# A minibinder and an SCP2 domain

The target was the SCP2 sterol-binding domain-containing protein from Thermomonosporaceae.

Target sequence: MTAPRPGEAVTAESVAMAFRTTYRPEAARGATVGYEVRMGDFTLRLQLTGGDLAVGAGPHPAPDPVIERLADQGVHALMTGAKTPDQALADGTVRVEGDPGLLHRFVETFRF

Starting binder: MHLTKREKQVKKVGKETFPNASEKEINDFVEFVMALEKAIKKGMSSEDFVEEFAKKNPEKLGKPVLVRIEALKVL

Predicted starting complex, target first:
Amino acid sequence: MTAPRPGEAVTAESVAMAFRTTYRPEAARGATVGYEVRMGDFTLRLQLTGGDLAVGAGPHPAPDPVIERLADQGVHALMTGAKTPDQALADGTVRVEGDPGLLHRFVETFRF
Amino acid sequence: MHLTKREKQVKKVGKETFPNASEKEINDFVEFVMALEKAIKKGMSSEDFVEEFAKKNPEKLGKPVLVRIEALKVL
Repeated sequence: MTAPRPGEAVTAESVAMAFRTTYRPEAARGATVGYEVRMGDFTLRLQLTGGDLAVGAGPHPAPDPVIERLADQGVHALMTGAKTPDQALADGTVRVEGDPGLLHRFVETFRF
Repeated sequence: MHLTKREKQVKKVGKETFPNASEKEINDFVEFVMALEKAIKKGMSSEDFVEEFAKKNPEKLGKPVLVRIEALKVL
């Protein structure tokens, strides 16, 4: 029997759920921000609009910023506070296209 | 019993992500997520927490908890 067992595979929807469980609406402060987050084979779009979060699989149509995970568990390191945004940018844990200040907002908004 | 605002949010996410999960599976998911947050705040690694949780609570490893565990490996 080669069929996958429940819970043994990760999908983009699973990672999206992780962002929704860590989302802090009060930290968003009503901002409008369209994140694209690239993590290996997964790309997610995270849209903040007036305190609401919408998460979808695939690229954002007009992102600012694009956050690319370069190191294994690099986004996890940001979300736990193991690395600050400045540390993660300087050491190549992640790369940001667009406004790097929005990476600082990202870790305030999506935090363990 | 009373759920905090965080617990209500996590429960809502669980129900939306896993609409066919049982109430027990959703409650276990909420318990896992909240315990993980507490452990991380105390400086425990997520890997060590997951190992401990799974050893202590093998009956709580329904699909929502297992999927949440696997998502940690991607982030």

All structures and changes in binding were computed, not measured.

## Helix 2 and the C-terminal end

The first mutant was Glu37Gln/Leu66Met/Ala71Leu/Lys73Met. In the starting binder, Glu37 formed a salt bridge with target Arg24, Ala71 rested on target Ser14, Lys73 grazed target Gln73, and Leu66 had no stable partner. The substitutions had a neutral influence on predicted binding, so the start remained the running best. Leu71 reached target Val10, Ser14, Val15 and Met17, and Met73 lay against target Gln73. Gln37 traded the salt bridge for a hydrogen bond to the target Thr21 backbone and contact with Phe112. Gains and losses may have cancelled.

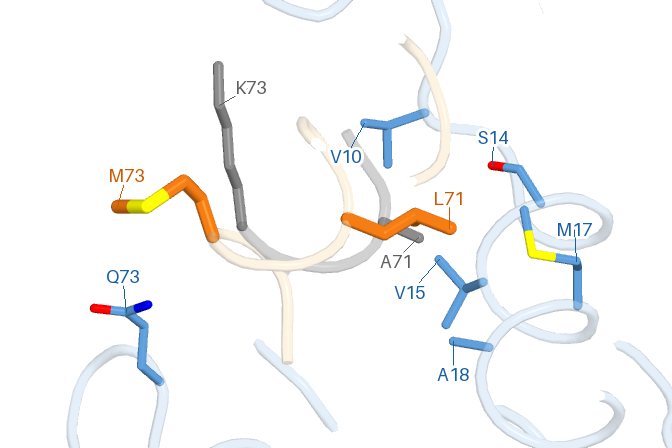
Ala71Leu and Lys73Met near target Val10, Ser14, Val15, Met17 and Gln73, with old side chains gray, new ones orange and target residues blue. The close-ups each come from a single predicted structure, whose polar contacts are dashed; the text goes by what most predictions agree on, which may be fewer bonds.

Leu72Ile/Leu75Arg came next. Binder Leu72 lay on target Phe112, while Leu75 nestled among target Val15, Phe19, Val75, His76 and Met79 and made backbone hydrogen bonds to target residues 74–76. Predicted binding went down. Ile72 shifted from target Phe112 to His76, and Arg75 kept much of the packing but bonded only to the target Val75 backbone. A charge in this greasy pocket may have been costly, though neither substitution was tested alone.

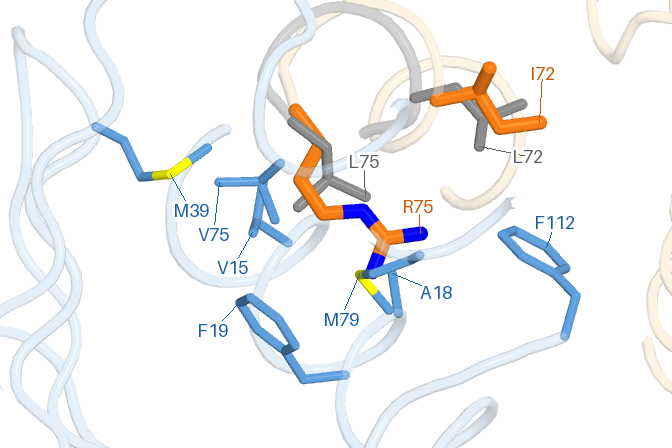
Leu72Ile and Leu75Arg near target Val15, Phe19, Met39, Val75, Met79 and Phe112.

Glu37Asn altered only the binder's salt-bridge partner for target Arg24. I'd call it neutral for predicted binding. Asn37 lost the bridge and settled against target Phe112. The ion pair seemed dispensable, as exposed ones often are because water competes for both charges.

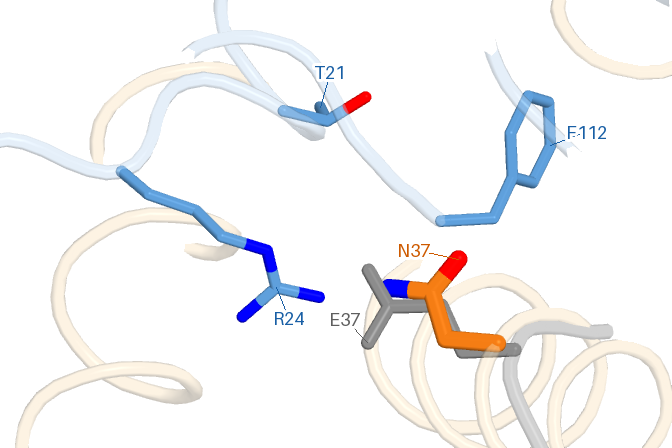
Glu37Asn near target Thr21, Arg24 and Phe112.

## The target helix from Ser14 to Thr22

Thr17Leu/Val67Thr changed binder residues that touched target Met17 and Ser14, respectively. The pair disfavored binding in the prediction. Both contacts survived, and Thr67 also reached target Met17, so the contacts did not explain the decline.

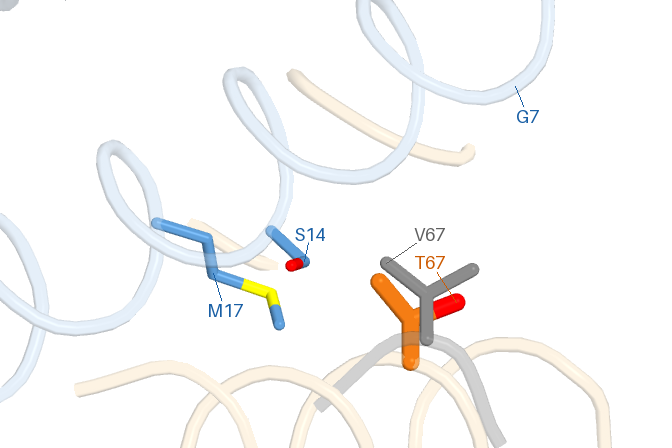
Val67Thr near target Gly7, Ser14 and Met17.

In Glu16Lys/Val33Phe/Ile40Leu/Arg68Lys, the original Glu16 paired with target Arg20 and Val33 brushed target Thr21. Ile40 sat on target Thr80 and Phe112, and Arg68 on target Met17 and Ala18. Computed binding fell sharply. Lys16 lost the salt bridge, Lys68 exchanged target Ala18 for a hydrogen bond to Thr21, and Leu40 kept the old partners. Phe33 pressed on target Thr21, Thr22 and Phe112. Charge reversal near target Arg20 or crowding by the ring could have been responsible.

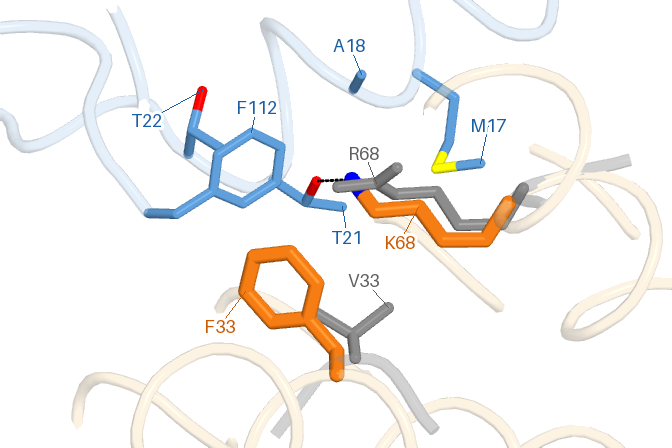
Arg68Lys and Val33Phe near target Met17, Ala18, Thr21, Thr22 and Phe112.

## The pocket around target Val75

Val33His/Lys63Met/Ala71Val/Leu75Arg replaced the binder's light touch on target Thr21, a lysine with no steady partner, the alanine on target Ser14 and the pocket leucine. I'd call this mutant a draw for modelled binding. His33 hydrogen-bonded to the target Thr21 backbone and met Phe112, while Val71 added target Val15. Arg75 lay along target Val15, Ala18, Met39 and Met79, with backbone bonds to target residues 73–75. Arginine could thus be accommodated, perhaps because its backbone stayed anchored or the other substitutions compensated.

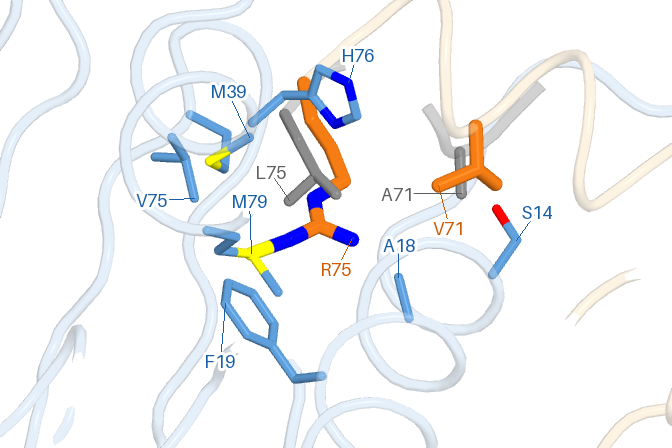
Leu75Arg and Ala71Val near target Ser14, Ala18, Phe19, Met39, Val75, His76 and Met79.

Leu36Glu/Glu37Gln/Leu66Val/Leu75Arg altered binder Leu36, which leaned on target Phe112, together with the salt-bridging glutamate, the partnerless Leu66 and the pocket leucine. This set strongly disfavored predicted binding. Glu36 only skimmed target Phe112, and Arg75 lost both the pocket packing and the backbone bonds. Since Gln37 and Arg75 had each appeared in neutral mutants, the charge at binder position 36 was a plausible suspect, alone or in combination.

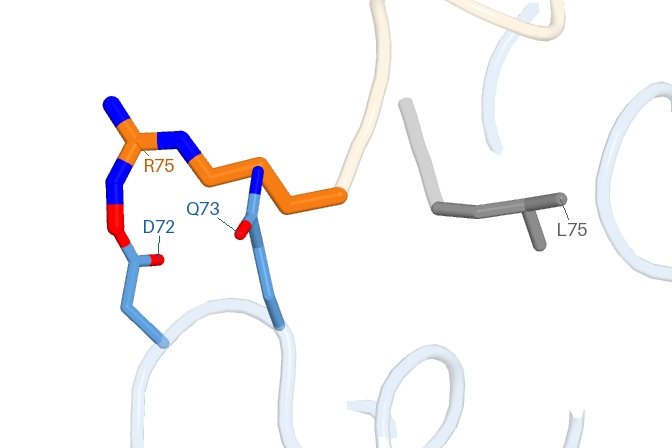
Leu75Arg near target Asp72 and Gln73, with the old binder laid onto the new pose.

Arg6Met/Leu66Pro/Glu70Phe/Leu75Gln again changed the pocket leucine. Binder Arg6 had hydrogen-bonded to the target Thr21 backbone, whereas Leu66 and Glu70 had no lasting contacts. Predicted binding dropped steeply. The complex could not be modelled with confidence, leaving no new contacts to interpret. Proline might have disrupted binder helix 4, and glutamine might have suited the nonpolar pocket poorly.

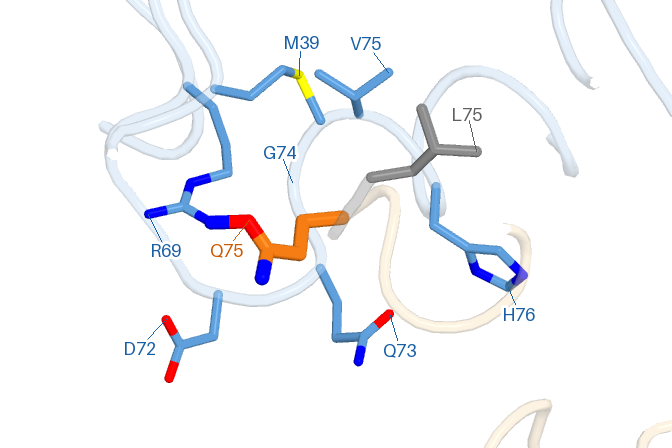
Leu75Gln near target Met39, Arg69 and residues 72–76.

## Helix 4 and its neighbors

Glu70Gln removed the charge from a binder residue with no steady target contact. I'd call it a winner for predicted binding, and it became the running best. Gln70 hydrogen-bonded to target Thr11, although binder Leu75 lost its backbone bond to target Gly74. The new bond, or simply the loss of charge, may have helped.

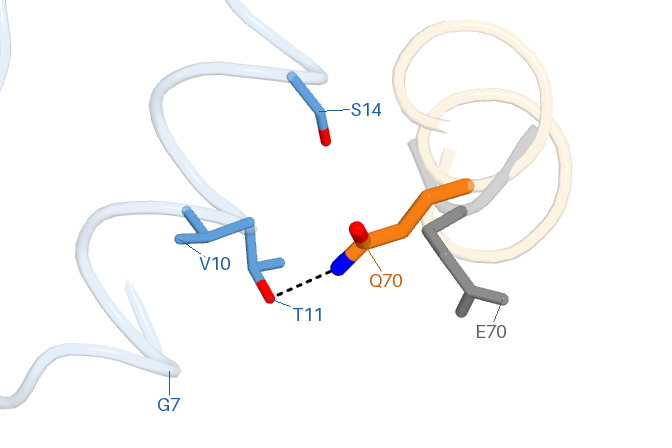
Glu70Gln near target Gly7, Val10, Thr11 and Ser14.

Val13Thr/Thr17Val/Glu37Tyr/Val67Pro was built on that design. There, binder Val13 touched target Arg20 and Thr21, and Thr17 touched target Met17 and hydrogen-bonded to Arg20. Glu37 engaged target Arg24 and Phe112, and Val67 covered target Ser14 and Met17. The combination was predicted to disfavor binding. Tyr37 gained hydrogen bonds to target Thr21 and Thr22, but Val17 lost the bond to target Arg20 and Pro67 hardly reached its partners. Proline, lacking a backbone NH, may have distorted helix 4.

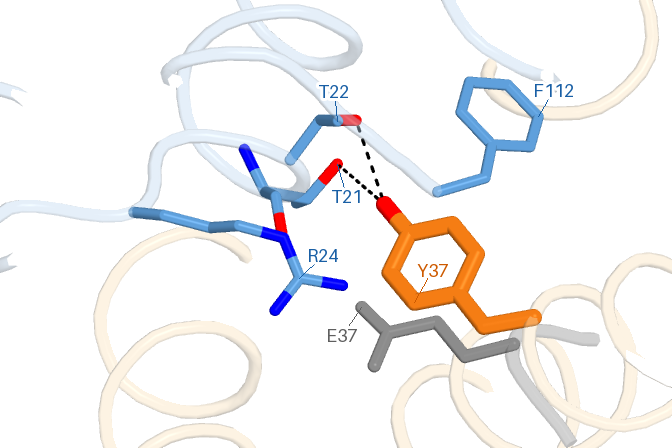
Glu37Tyr near target Thr21, Thr22, Arg24 and Phe112.

Ile40Val/Arg68Met changed the isoleucine on target Thr80 and Phe112, and the arginine that lay over target Met17 and Ala18 and hydrogen-bonded to Thr21. Computed binding went up, making this the running best, with Gln70 retained. Val40 kept only target Thr80, while Met68 fitted against target Met17, Ala18 and Thr21. Methionine plausibly covered this largely nonpolar patch without burying a charge, but its share of the gain was not isolated.

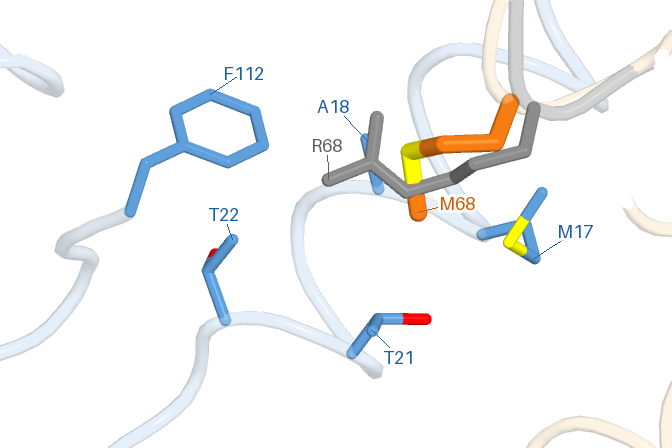
Arg68Met near target Met17, Ala18, Thr21, Thr22 and Phe112.

Val67Glu replaced the binder valine resting on target Ser14 and Met17. I'd call it neutral in the prediction, and it was not kept. Glu67 hydrogen-bonded to target Ser14, while the valine's packing and the bond from binder Gln70 to target Thr11 disappeared, apparently an even exchange.

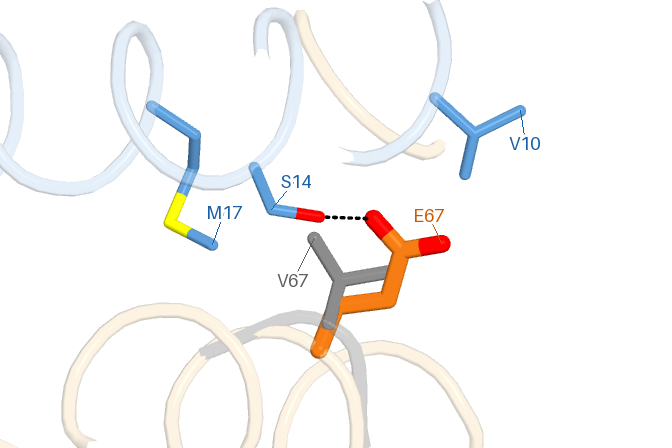
Val67Glu near target Val10, Ser14 and Met17.

Gln9Glu/Val67Ser/Lys73Arg/Leu75Tyr altered the same valine, the lysine grazing target Gln73, the pocket leucine, and binder Gln9, which bonded to the target Tyr23 backbone. The set heavily disfavored modelled binding. Glu9 lost that bond, as expected of a carboxylate, which cannot donate one. Ser67 bonded to target Ser14, and Tyr75 filled the pocket and bonded to the target Phe19 backbone. The ring may have been too bulky despite its contacts, or the loss at binder position 9 may have mattered more.

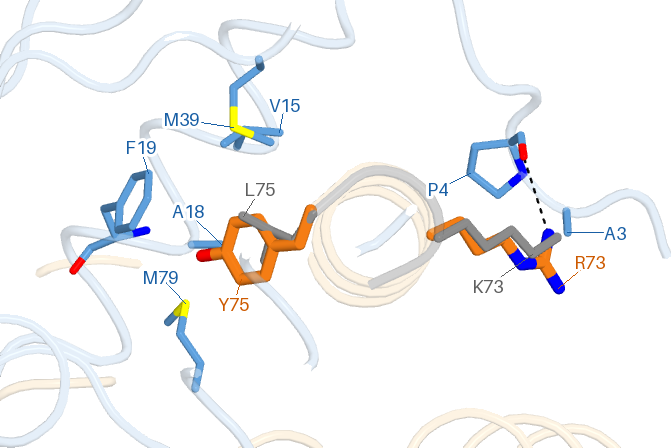
Leu75Tyr and Lys73Arg near target Ala3, Pro4, Val15, Ala18, Phe19, Met39 and Met79.

Val67Thr/Met68Trp changed the binder neighbors covering target Ser14, Met17, Ala18 and Thr21. Predicted binding stayed put. Thr67 kept the valine's partners, and Trp68 lay on target Met17, Ala18 and Phe112 and hydrogen-bonded to Thr21. Binder Gln70 and Leu72 lost their hydrogen bonds to the target, possibly offsetting any benefit from the larger ring.

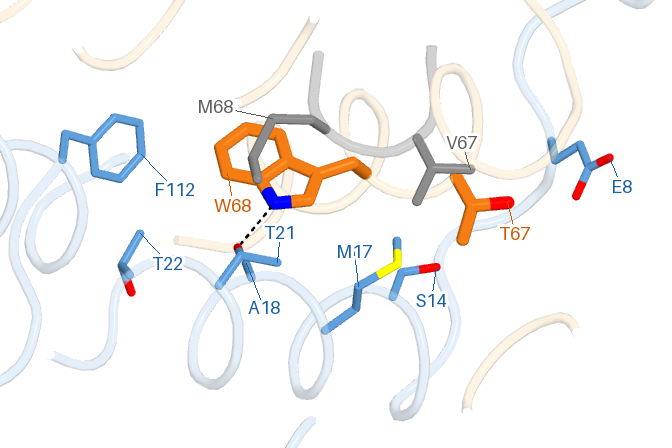
Met68Trp and Val67Thr near target Ser14, Met17, Ala18, Thr21, Thr22 and Phe112.

In Thr17Ser/Lys38Glu/Val67Glu/Ala71Val, the old Thr17 touched target Met17, Val67 touched target Ser14 and Met17, Ala71 touched target Ser14, and Lys38 had no stable partner. I'd call this mutant a winner for computed binding, and all four substitutions entered the running best. Ser17 stayed on target Met17, Glu38 remained unpartnered, Glu67 bonded to target Ser14, and Val71 spanned target Ser14, Val15 and Ala18. Fuller nonpolar packing may have helped, but Glu67 had been neutral alone and Val71 had appeared in a neutral mutant, so no single substitution earned the credit.

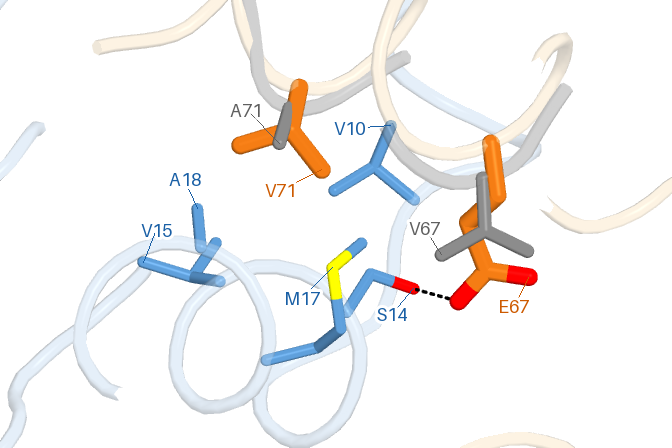
Ala71Val and Val67Glu near target Val10, Ser14, Val15, Met17 and Ala18.

## Helix 2 beside target Arg24 and Thr80

Glu37Asp/Val40Ala shortened the glutamate engaging target Arg24 and Phe112 and the valine on target Thr80. The pair disfavored predicted binding. Asp37 kept both partners, but Ala40 lost its contact and binder Met68 no longer met target Phe112, which it had reached in the running best. Thinner packing seemed the likeliest cause.

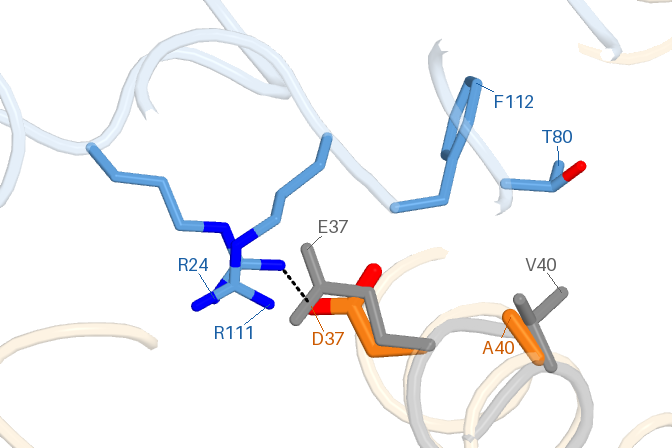
Glu37Asp and Val40Ala near target Arg24, Thr80, Arg111 and Phe112.

## What the predictions favored

The best design carried Thr17Ser/Lys38Glu/Ile40Val/Val67Glu/Arg68Met/Glu70Gln/Ala71Val. It was predicted to bind far better than the start, with a confidently modelled interface.

Final binder: MHLTKREKQVKKVGKESFPNASEKEINDFVEFVMALEEAVKKGMSSEDFVEEFAKKNPEKLGKPVLEMIQVLKVL

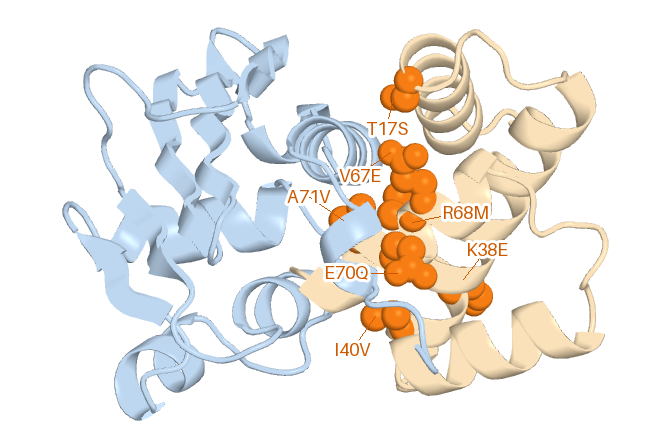
The whole final complex, with the target pale blue, the binder pale orange and side chains that differ from the start as orange spheres.

The predictions favored nonpolar side chains of moderate size along the binder's C-terminal end: Met68 over target Met17, Ala18 and Thr21, Val71 over target Ser14, Val15 and Ala18, and Leu72 by target His76 and Phe112. Binder Leu75 belonged in the pocket by target Val75 and Met79, with its backbone hydrogen-bonded, and no mutant that replaced it scored a gain. Elsewhere, binder Leu36 covered target Phe112, Val40 met target Thr80, and Val13, Phe18 and Phe29 lined the target helix around Met17 and Thr21.

Polar groups suited the edges. Binder Arg6 and Gln9 bonded to the target backbone, and Glu67 to target Ser14. Glutamine was favored over glutamate at binder position 70, although its bond to target Thr11 was absent from the final model. The salt bridge from binder Glu37 appeared optional.

On the evidence of combined substitutions only, the predictions argued against proline in helix 4, acidic residues at binder positions 9 and 36, lysine at 16, phenylalanine at 33, alanine at 40, and charged, polar or bulky replacements for Leu75.